Target, a ribosomal-protein-serine acetyltransferase from Bacillales (possibly one domain of it): MSENAQGNGIITKCIQSLTRYLFDEMKLNRIEIQCAAGNTKSIKVPERLGFTAEGIKKDGQWLHDHYEDIVIYSLLEKDWRKMFGNL

Starting nanobody: QVQLVESGGGLVQAGGSLRLSCAASGSIFSDLNIGWYRQAPGKQRDFLAVIAPFNIIIYADSVKGRFTISRDNAKNTAYLQMNSLKVEDTAVYYCAADTATGPRLHYWGQGTQVTVSS

Backbone model:
Amino acid sequence: MSENAQGNGIITKCIQSLTRYLFDEMKLNRIEIQCAAGNTKSIKVPERLGFTAEGIKKDGQWLHDHYEDIVIYSLLEKDWRKMFGNL
Amino acid sequence: QVQLVESGGGLVQAGGSLRLSCAASGSIFSDLNIGWYRQAPGKQRDFLAVIAPFNIIIYADSVKGRFTISRDNAKNTAYLQMNSLKVEDTAVYYCAADTATGPRLHYWGQGTQVTVSS
Repeated sequence: MSENAQGNGIITKCIQSLTRYLFDEMKLNRIEIQCAAGNTKSIKVPERLGFTAEGIKKDGQWLHDHYEDIVIYSLLEKDWRKMFGNL
Repeated sequence: QVQLVESGGGLVQAGGSLRLSCAASGSIFSDLNIGWYRQAPGKQRDFLAVIAPFNIIIYADSVKGRFTISRDNAKNTAYLQMNSLKVEDTAVYYCAADTATGPRLHYWGQGTQVTVSS
């Protein structure tokens, strides 16, 4: 896994742009983001973007040589549009 | 410039599984956003899943629970594990990518056919 040399700011903008594409072009109703629970950089991204934490999948992802817990985040198109849709 | 090659498609019976691969070159692999899409004849292209840096993963609800996206940085390859396949999963599957600075998905592979028979 490559580290982003500029920290979470670039990845947050990246996920923000991807979220807009998925809602506007792919017409999704709901987006679910999954992050490793122990990766503090990654879990801050959905939090900054207004996603709601819905729960944890214990041992939810095999990572090379062990399982990690996964935090599940979600955002509905209607809630995203109220917050960011006119940008 | 990023180059993408899909593989692993084919014919499979309903209820079966396939693992698609997307080999990438031309950029630092761990900095790529890599996604999977599919398009059946006469239909619009559907989003399936994307894996971004820091292993941030997004799934479409239509495949959540059945499909799993992952990547192996040592092999410069992303994967889509497809389980419990249905006839309606028949489509050409595409991987797409962009660099960490631009999540616009500017690079597309040529696609791999997946056909699910009843």

The site combined a largely hydrophobic helix, running from target Ile10 to Met26, with a strand from Arg30 to Cys35 and nearby residues such as Ser42. The nanobody's CDR2 lay along the strand, while its framework residues Tyr37 and Phe47 covered the end of the helix. Numbering is sequential along each chain, with no antibody scheme applied. All structures, and all judgments of whether binding rose, fell or held, were computed rather than measured.

I56R+I57N+I58R was predicted to impair binding severely. In the starting CDR2, Ile56 had touched target Ile15, Ser42 and Val45, Ile57 had made a backbone hydrogen bond with Gln34, and Ile58 had sat against Leu22, Ile31 and Ile33. The mutant could not be placed reliably, so its contacts were unknown. Two positive charges facing such a greasy surface were a plausible cause.

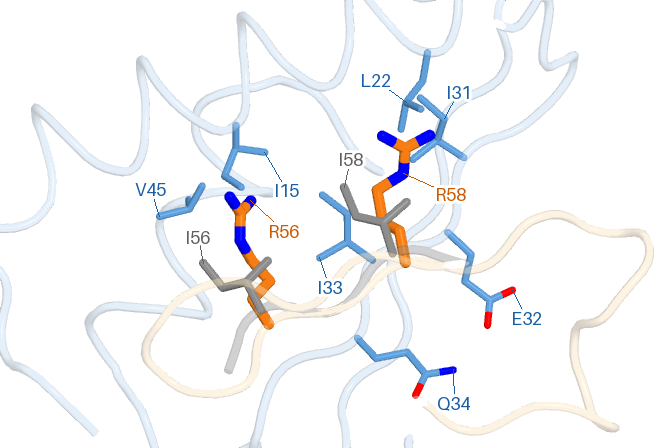
I56R and I58R overlaid on the earlier design's pose near target Ile15, Leu22 and Ile33, with old side chains gray, new ones orange and target residues blue. These views use one predicted model apiece and draw its polar contacts as dashes; the text follows the consensus of the predictions, so the two can differ.

P53V left predicted binding about the same. Valine rested against target Ile11 just as proline had, suggesting that either small nonpolar residue suited this CDR2 position. Pro53 stayed.

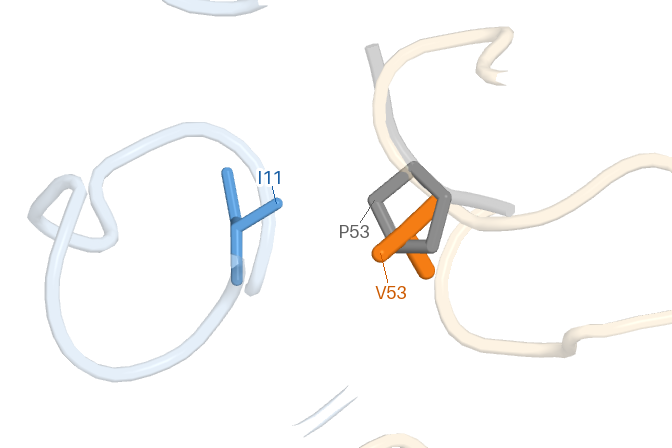
P53V beside target Ile11.

A52L+F54G+T101L+L105P came out ahead in the prediction and became the best design so far. In CDR2, Ala52 had only grazed target Ile15, whereas leucine settled against both Cys14 and Ile15. Gly54 gave up the phenylalanine's contacts with Glu3, Ile11, Lys41 and Ser42. In CDR3, Leu101 reached target Ile10 and Lys13, which threonine had not, Pro105 leaned more firmly on Tyr21, and the unchanged Arg104 gained a salt bridge to Glu25. Better coverage of the helix probably helped, though no single mutation could be credited.

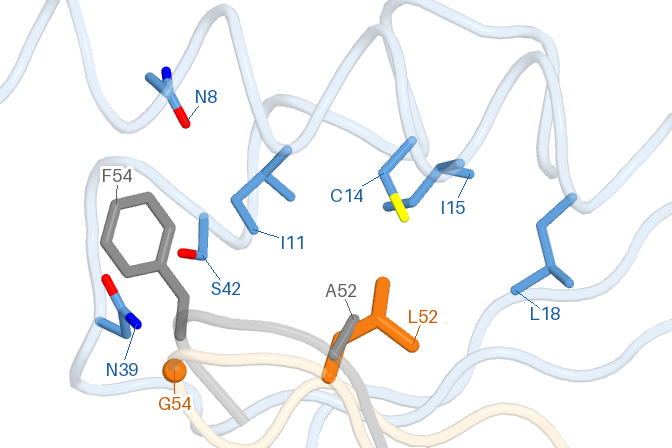
F54G and A52L near target Ile11, Cys14, Ile15 and Asn39.

With I56L+I58Y+P103E, the modelled interaction got weaker. Leu56 added target Cys35 to its Ser42 contact, and Tyr58 spread across the helix and strand, hydrogen bonding to Thr19 and the Ile15 backbone. However, Glu103 in CDR3 lost proline's close fit against Ser17 and Leu18, and the nanobody's Leu52 came off Ile15. Those losses may have outweighed the gains.

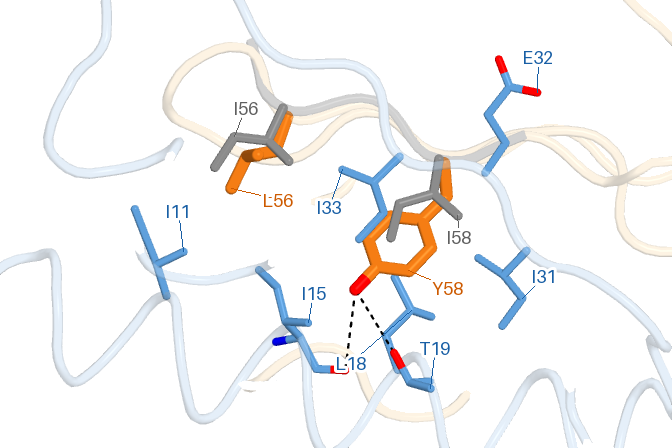
I58Y and I56L among target Ile15, Leu18, Thr19 and Ile33.

D98I was predicted to improve binding and was carried forward. The CDR3 aspartate had made no lasting contact, and isoleucine only brushed target Leu18. Elsewhere, the nanobody's Tyr37 gained a hydrogen bond to target Tyr21 and Leu52 reached Leu18, while Pro105 left Tyr21. The benefit may have come from removing a charge near a hydrophobic patch.

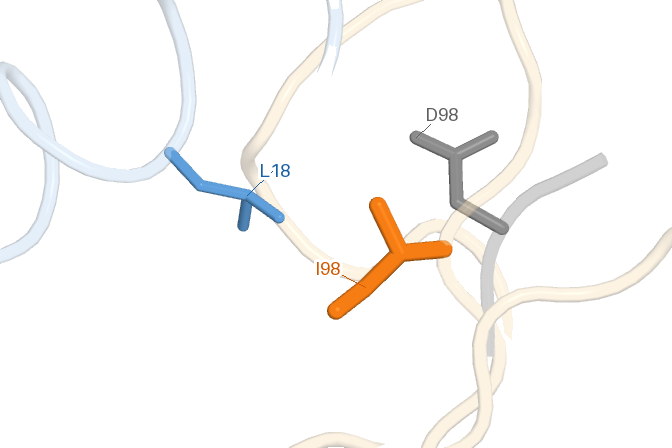
D98I near target Leu18.

I98G came out level in the prediction, so Ile98 stayed. Both the light touch on target Leu18 and the nanobody's Tyr37 hydrogen bond disappeared. That glycine did about as well as isoleucine supported the idea that losing the aspartate mattered more than adding bulk.

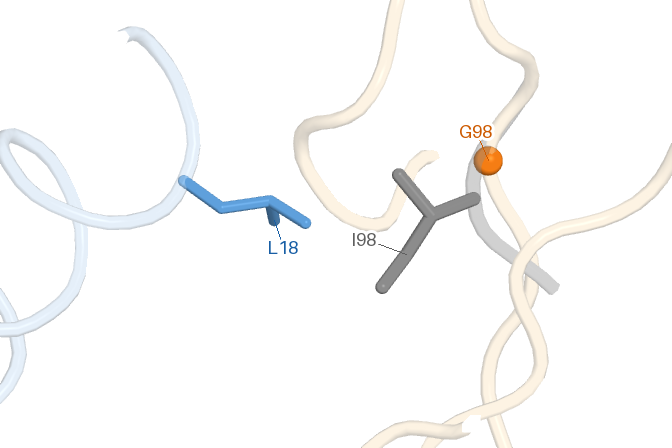
I98G near target Leu18.

L52Y+P103S+R104V was predicted to bind far more weakly. Tyr52 touched the same target residues as leucine: Cys14, Ile15 and Leu18. Ser103 loosened proline's hold on Ser17, Leu18 and Tyr21, and Val104 stayed against Tyr21 but could not form the Glu25 salt bridge. A looser CDR3, crowding by the new ring, or both could have been responsible.

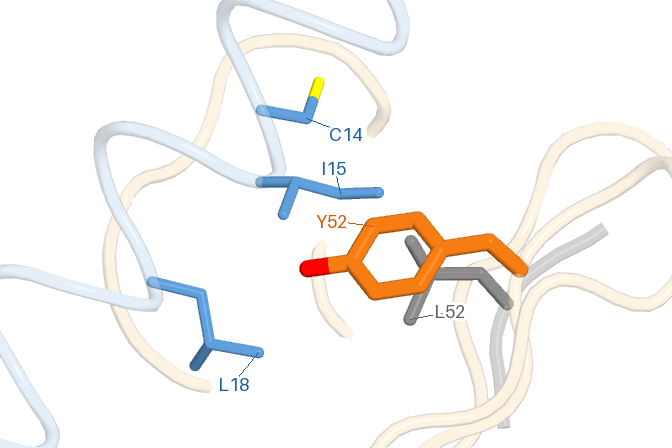
L52Y against target Cys14, Ile15 and Leu18.

N55G+T99P+G102Y made little difference to predicted binding and was not kept. Asn55 in CDR2 had skimmed target Gln34, Cys35, Gln61 and Leu63, and glycine retained only a faint Gln34 contact. In CDR3, position 99 stayed off the target and Tyr102 just reached Ser17. All three looked peripheral.

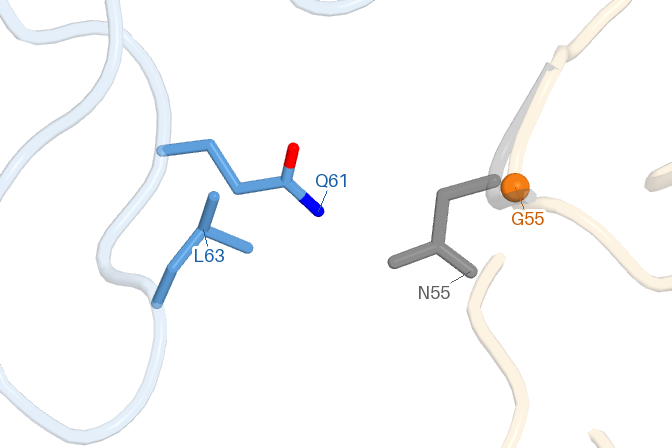
N55G near target Gln61 and Leu63.

I57Y also left the modelled interaction about as strong, and Ile57 stayed. Tyrosine preserved the backbone hydrogen bond with target Gln34 and laid its ring against Gln34 and Gln61. This position seemed to work mainly through its backbone, with little to gain from covering polar neighbours.

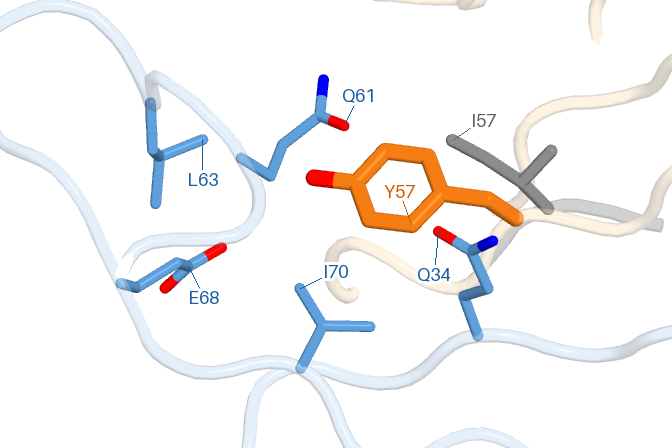
I57Y beside target Gln34, Gln61 and Leu63.

R104K came out behind in the prediction. Like arginine, lysine lay against target Tyr21 and formed a salt bridge with Glu25. The nanobody's Tyr37 hydrogen bond was lost, but I98G had lost it without penalty, so the contacts did not clearly explain the result. Arginine's flat guanidinium group may fit better between a ring and a carboxylate.

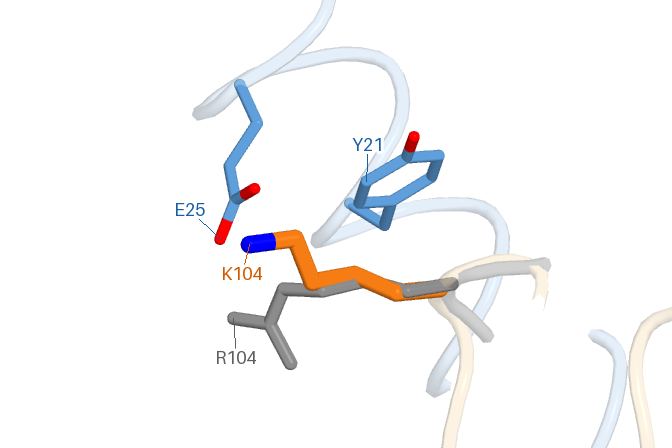
R104K with target Tyr21 and Glu25.

For I58L, predicted binding was essentially unchanged, and the mutation was dropped. Leucine kept the contact with target Ile33 and traded Leu18 for Ile31, an apparently even exchange within one hydrophobic patch.

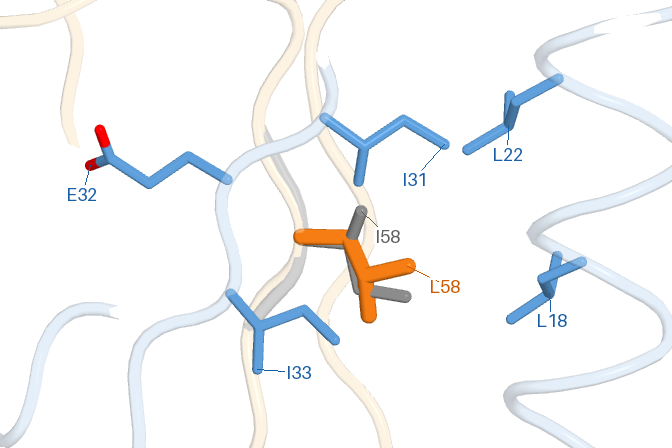
I58L among target Leu18, Ile31 and Ile33.

L32Y+I58M+T99P was predicted to bind more tightly and became the best design so far. Met58 retained isoleucine's contacts with target Leu18 and Ile33 and added Ile15. Positions 32 in CDR1 and 99 in CDR3 made no lasting contact before or after, while the Gly54 backbone gained a hydrogen bond to target Asn39. Flexible methionine may have filled the space between helix and strand better, but effects of the other two mutations on loop shape could not be excluded.

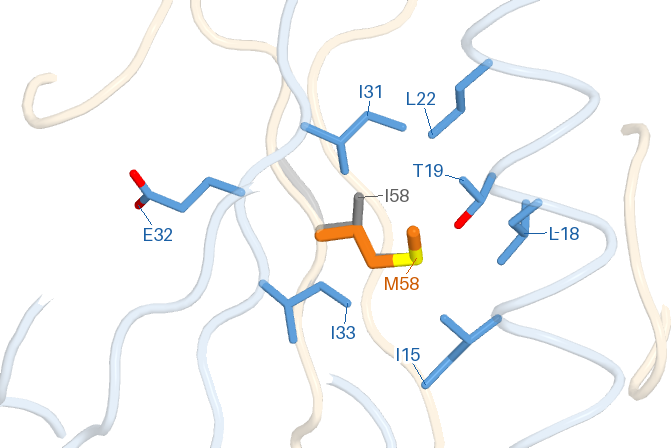
I58M among target Ile15, Leu18 and Ile33.

L52W made the modelled interaction much weaker. Tryptophan kept leucine's contacts with target Cys14 and Ile15 and added Leu18, yet the nanobody's hydrogen bonds from Tyr37 to Tyr21 and from Gly54 to Asn39 were lost. The ring was probably too large to sit against the helix without disturbing the rest of the interface.

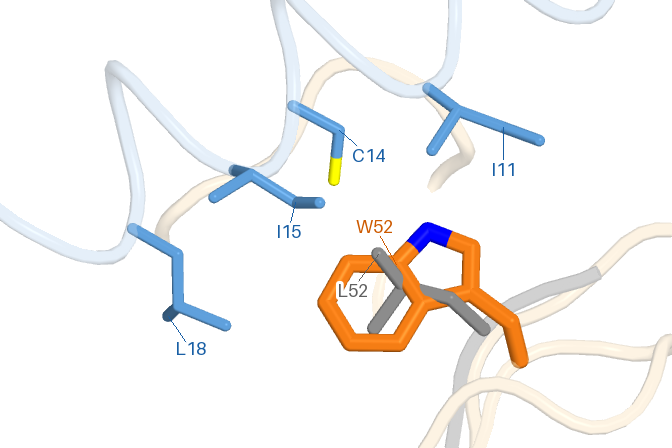
L52W against target Cys14, Ile15 and Leu18.

I56G fell far behind in the prediction. Isoleucine had rested on target Ser42, whereas glycine only grazed Gln34. The nanobody's Leu52 also lost Ile15, and Gly54 lost its bond to Asn39. The branched side chain likely both filled space and braced CDR2.

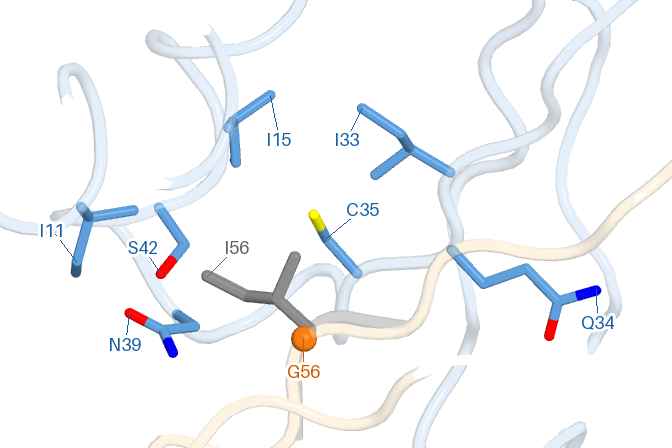
I56G near target Gln34, Asn39 and Ser42.

N33W was predicted to impair binding. The CDR1 asparagine had made only slight contact with target Cys14, and tryptophan pressed against both Cys14 and Leu18. Meanwhile, the nanobody's Leu52 lost Cys14, and Leu101 lost Ile10 and Lys13. The ring appeared to displace neighbours that were already covering the helix.

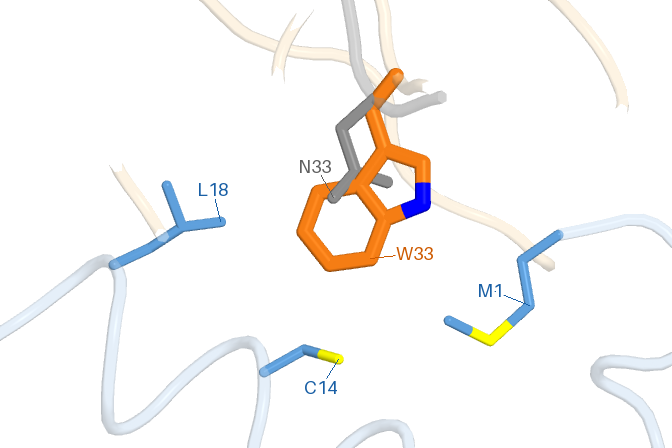
N33W beside target Cys14 and Leu18.

L52F+I56T+I57E+A100S came out far behind in the prediction. Phe52 added target Leu18 to leucine's contacts, Thr56 moved from Ser42 to Cys35, and Glu57 kept the Gln34 backbone bond while gaining a hydrogen bond to Gln61. Ser100 in CDR3 lost alanine's faint touch on Ile10. The nanobody's Tyr37 and Gly54 hydrogen bonds vanished, as with L52W, which fitted crowding at position 52 without isolating it.

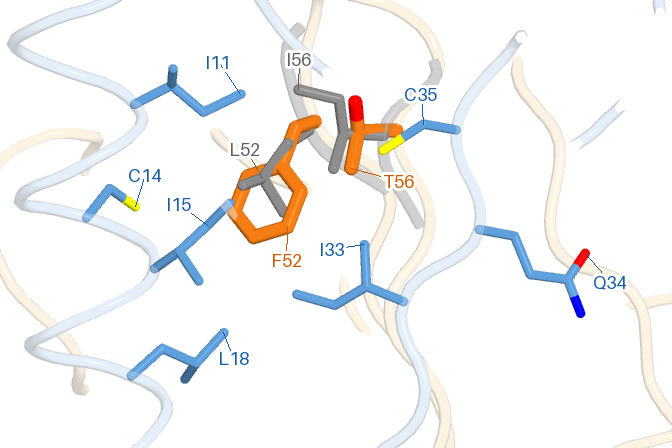
I56T and L52F near target Cys14, Ile15, Leu18 and Cys35.

V50I neither improved nor impaired predicted binding appreciably, so Val50 stayed in CDR2. The extra carbon turned a glancing contact with target Leu18 into a firm one, but that patch was perhaps well enough covered already.

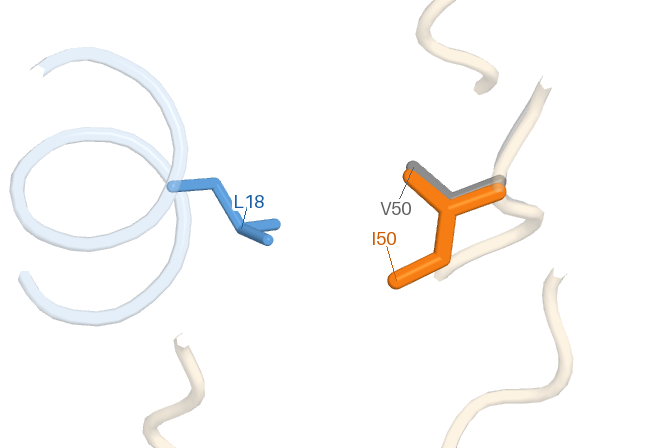
V50I beside target Leu18.

The best design overall carried L32Y+A52L+F54G+I58M+D98I+T99P+T101L+L105P. It was predicted to bind far more tightly than the starting nanobody, with a confidently modelled interface.

Final sequence: QVQLVESGGGLVQAGGSLRLSCAASGSIFSDYNIGWYRQAPGKQRDFLAVILPGNIIMYADSVKGRFTISRDNAKNTAYLQMNSLKVEDTAVYYCAAIPALGPRPHYWGQGTQVTVSS

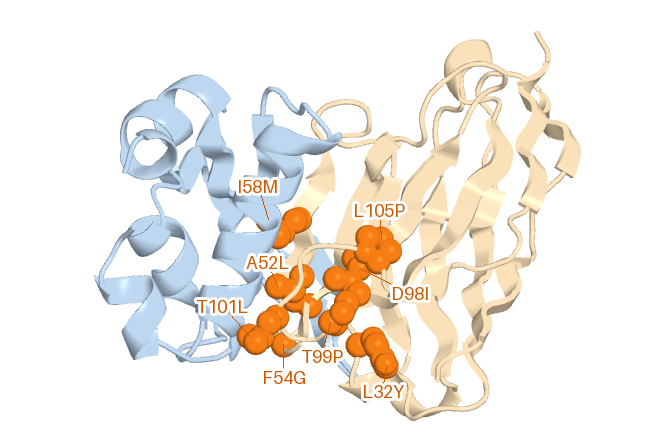
The final complex, with the target pale blue, the nanobody pale orange and side chains that differ from the start shown as orange spheres.

Taken together, the predictions favored a binder that paired with the target's strand and covered its helix with moderately sized nonpolar side chains. The pairing ran through the backbones of nanobody residues 57 and 59, bonded to target Gln34 and Glu32, with a salt bridge from Asp61 to target Arg30 alongside. The preferred CDR2 had leucine at 52 against Cys14 and Ile15, isoleucine at 56 against Ser42, and a nonaromatic hydrophobic residue at 58, methionine in the best design, between Leu18 and Ile33. In CDR3, Leu101 and Pro103 lay along the helix, and position 104 favored arginine over lysine against target Tyr21 and Glu25. Framework Tyr37 and Phe47 met target Tyr21, Leu22 and Met26, though neither was varied.

The predictions disfavored tryptophan at nanobody position 33 or 52, glycine at 56 and aspartate at 98. Other rings at 52, arginines at 56 and 58, and polar residues at 103 also fared poorly, although only in combined mutants. Positions 50, 53 and 57 tolerated the single substitutions tried, and extra contacts were no guarantee of tighter predicted binding, especially when they cost existing ones.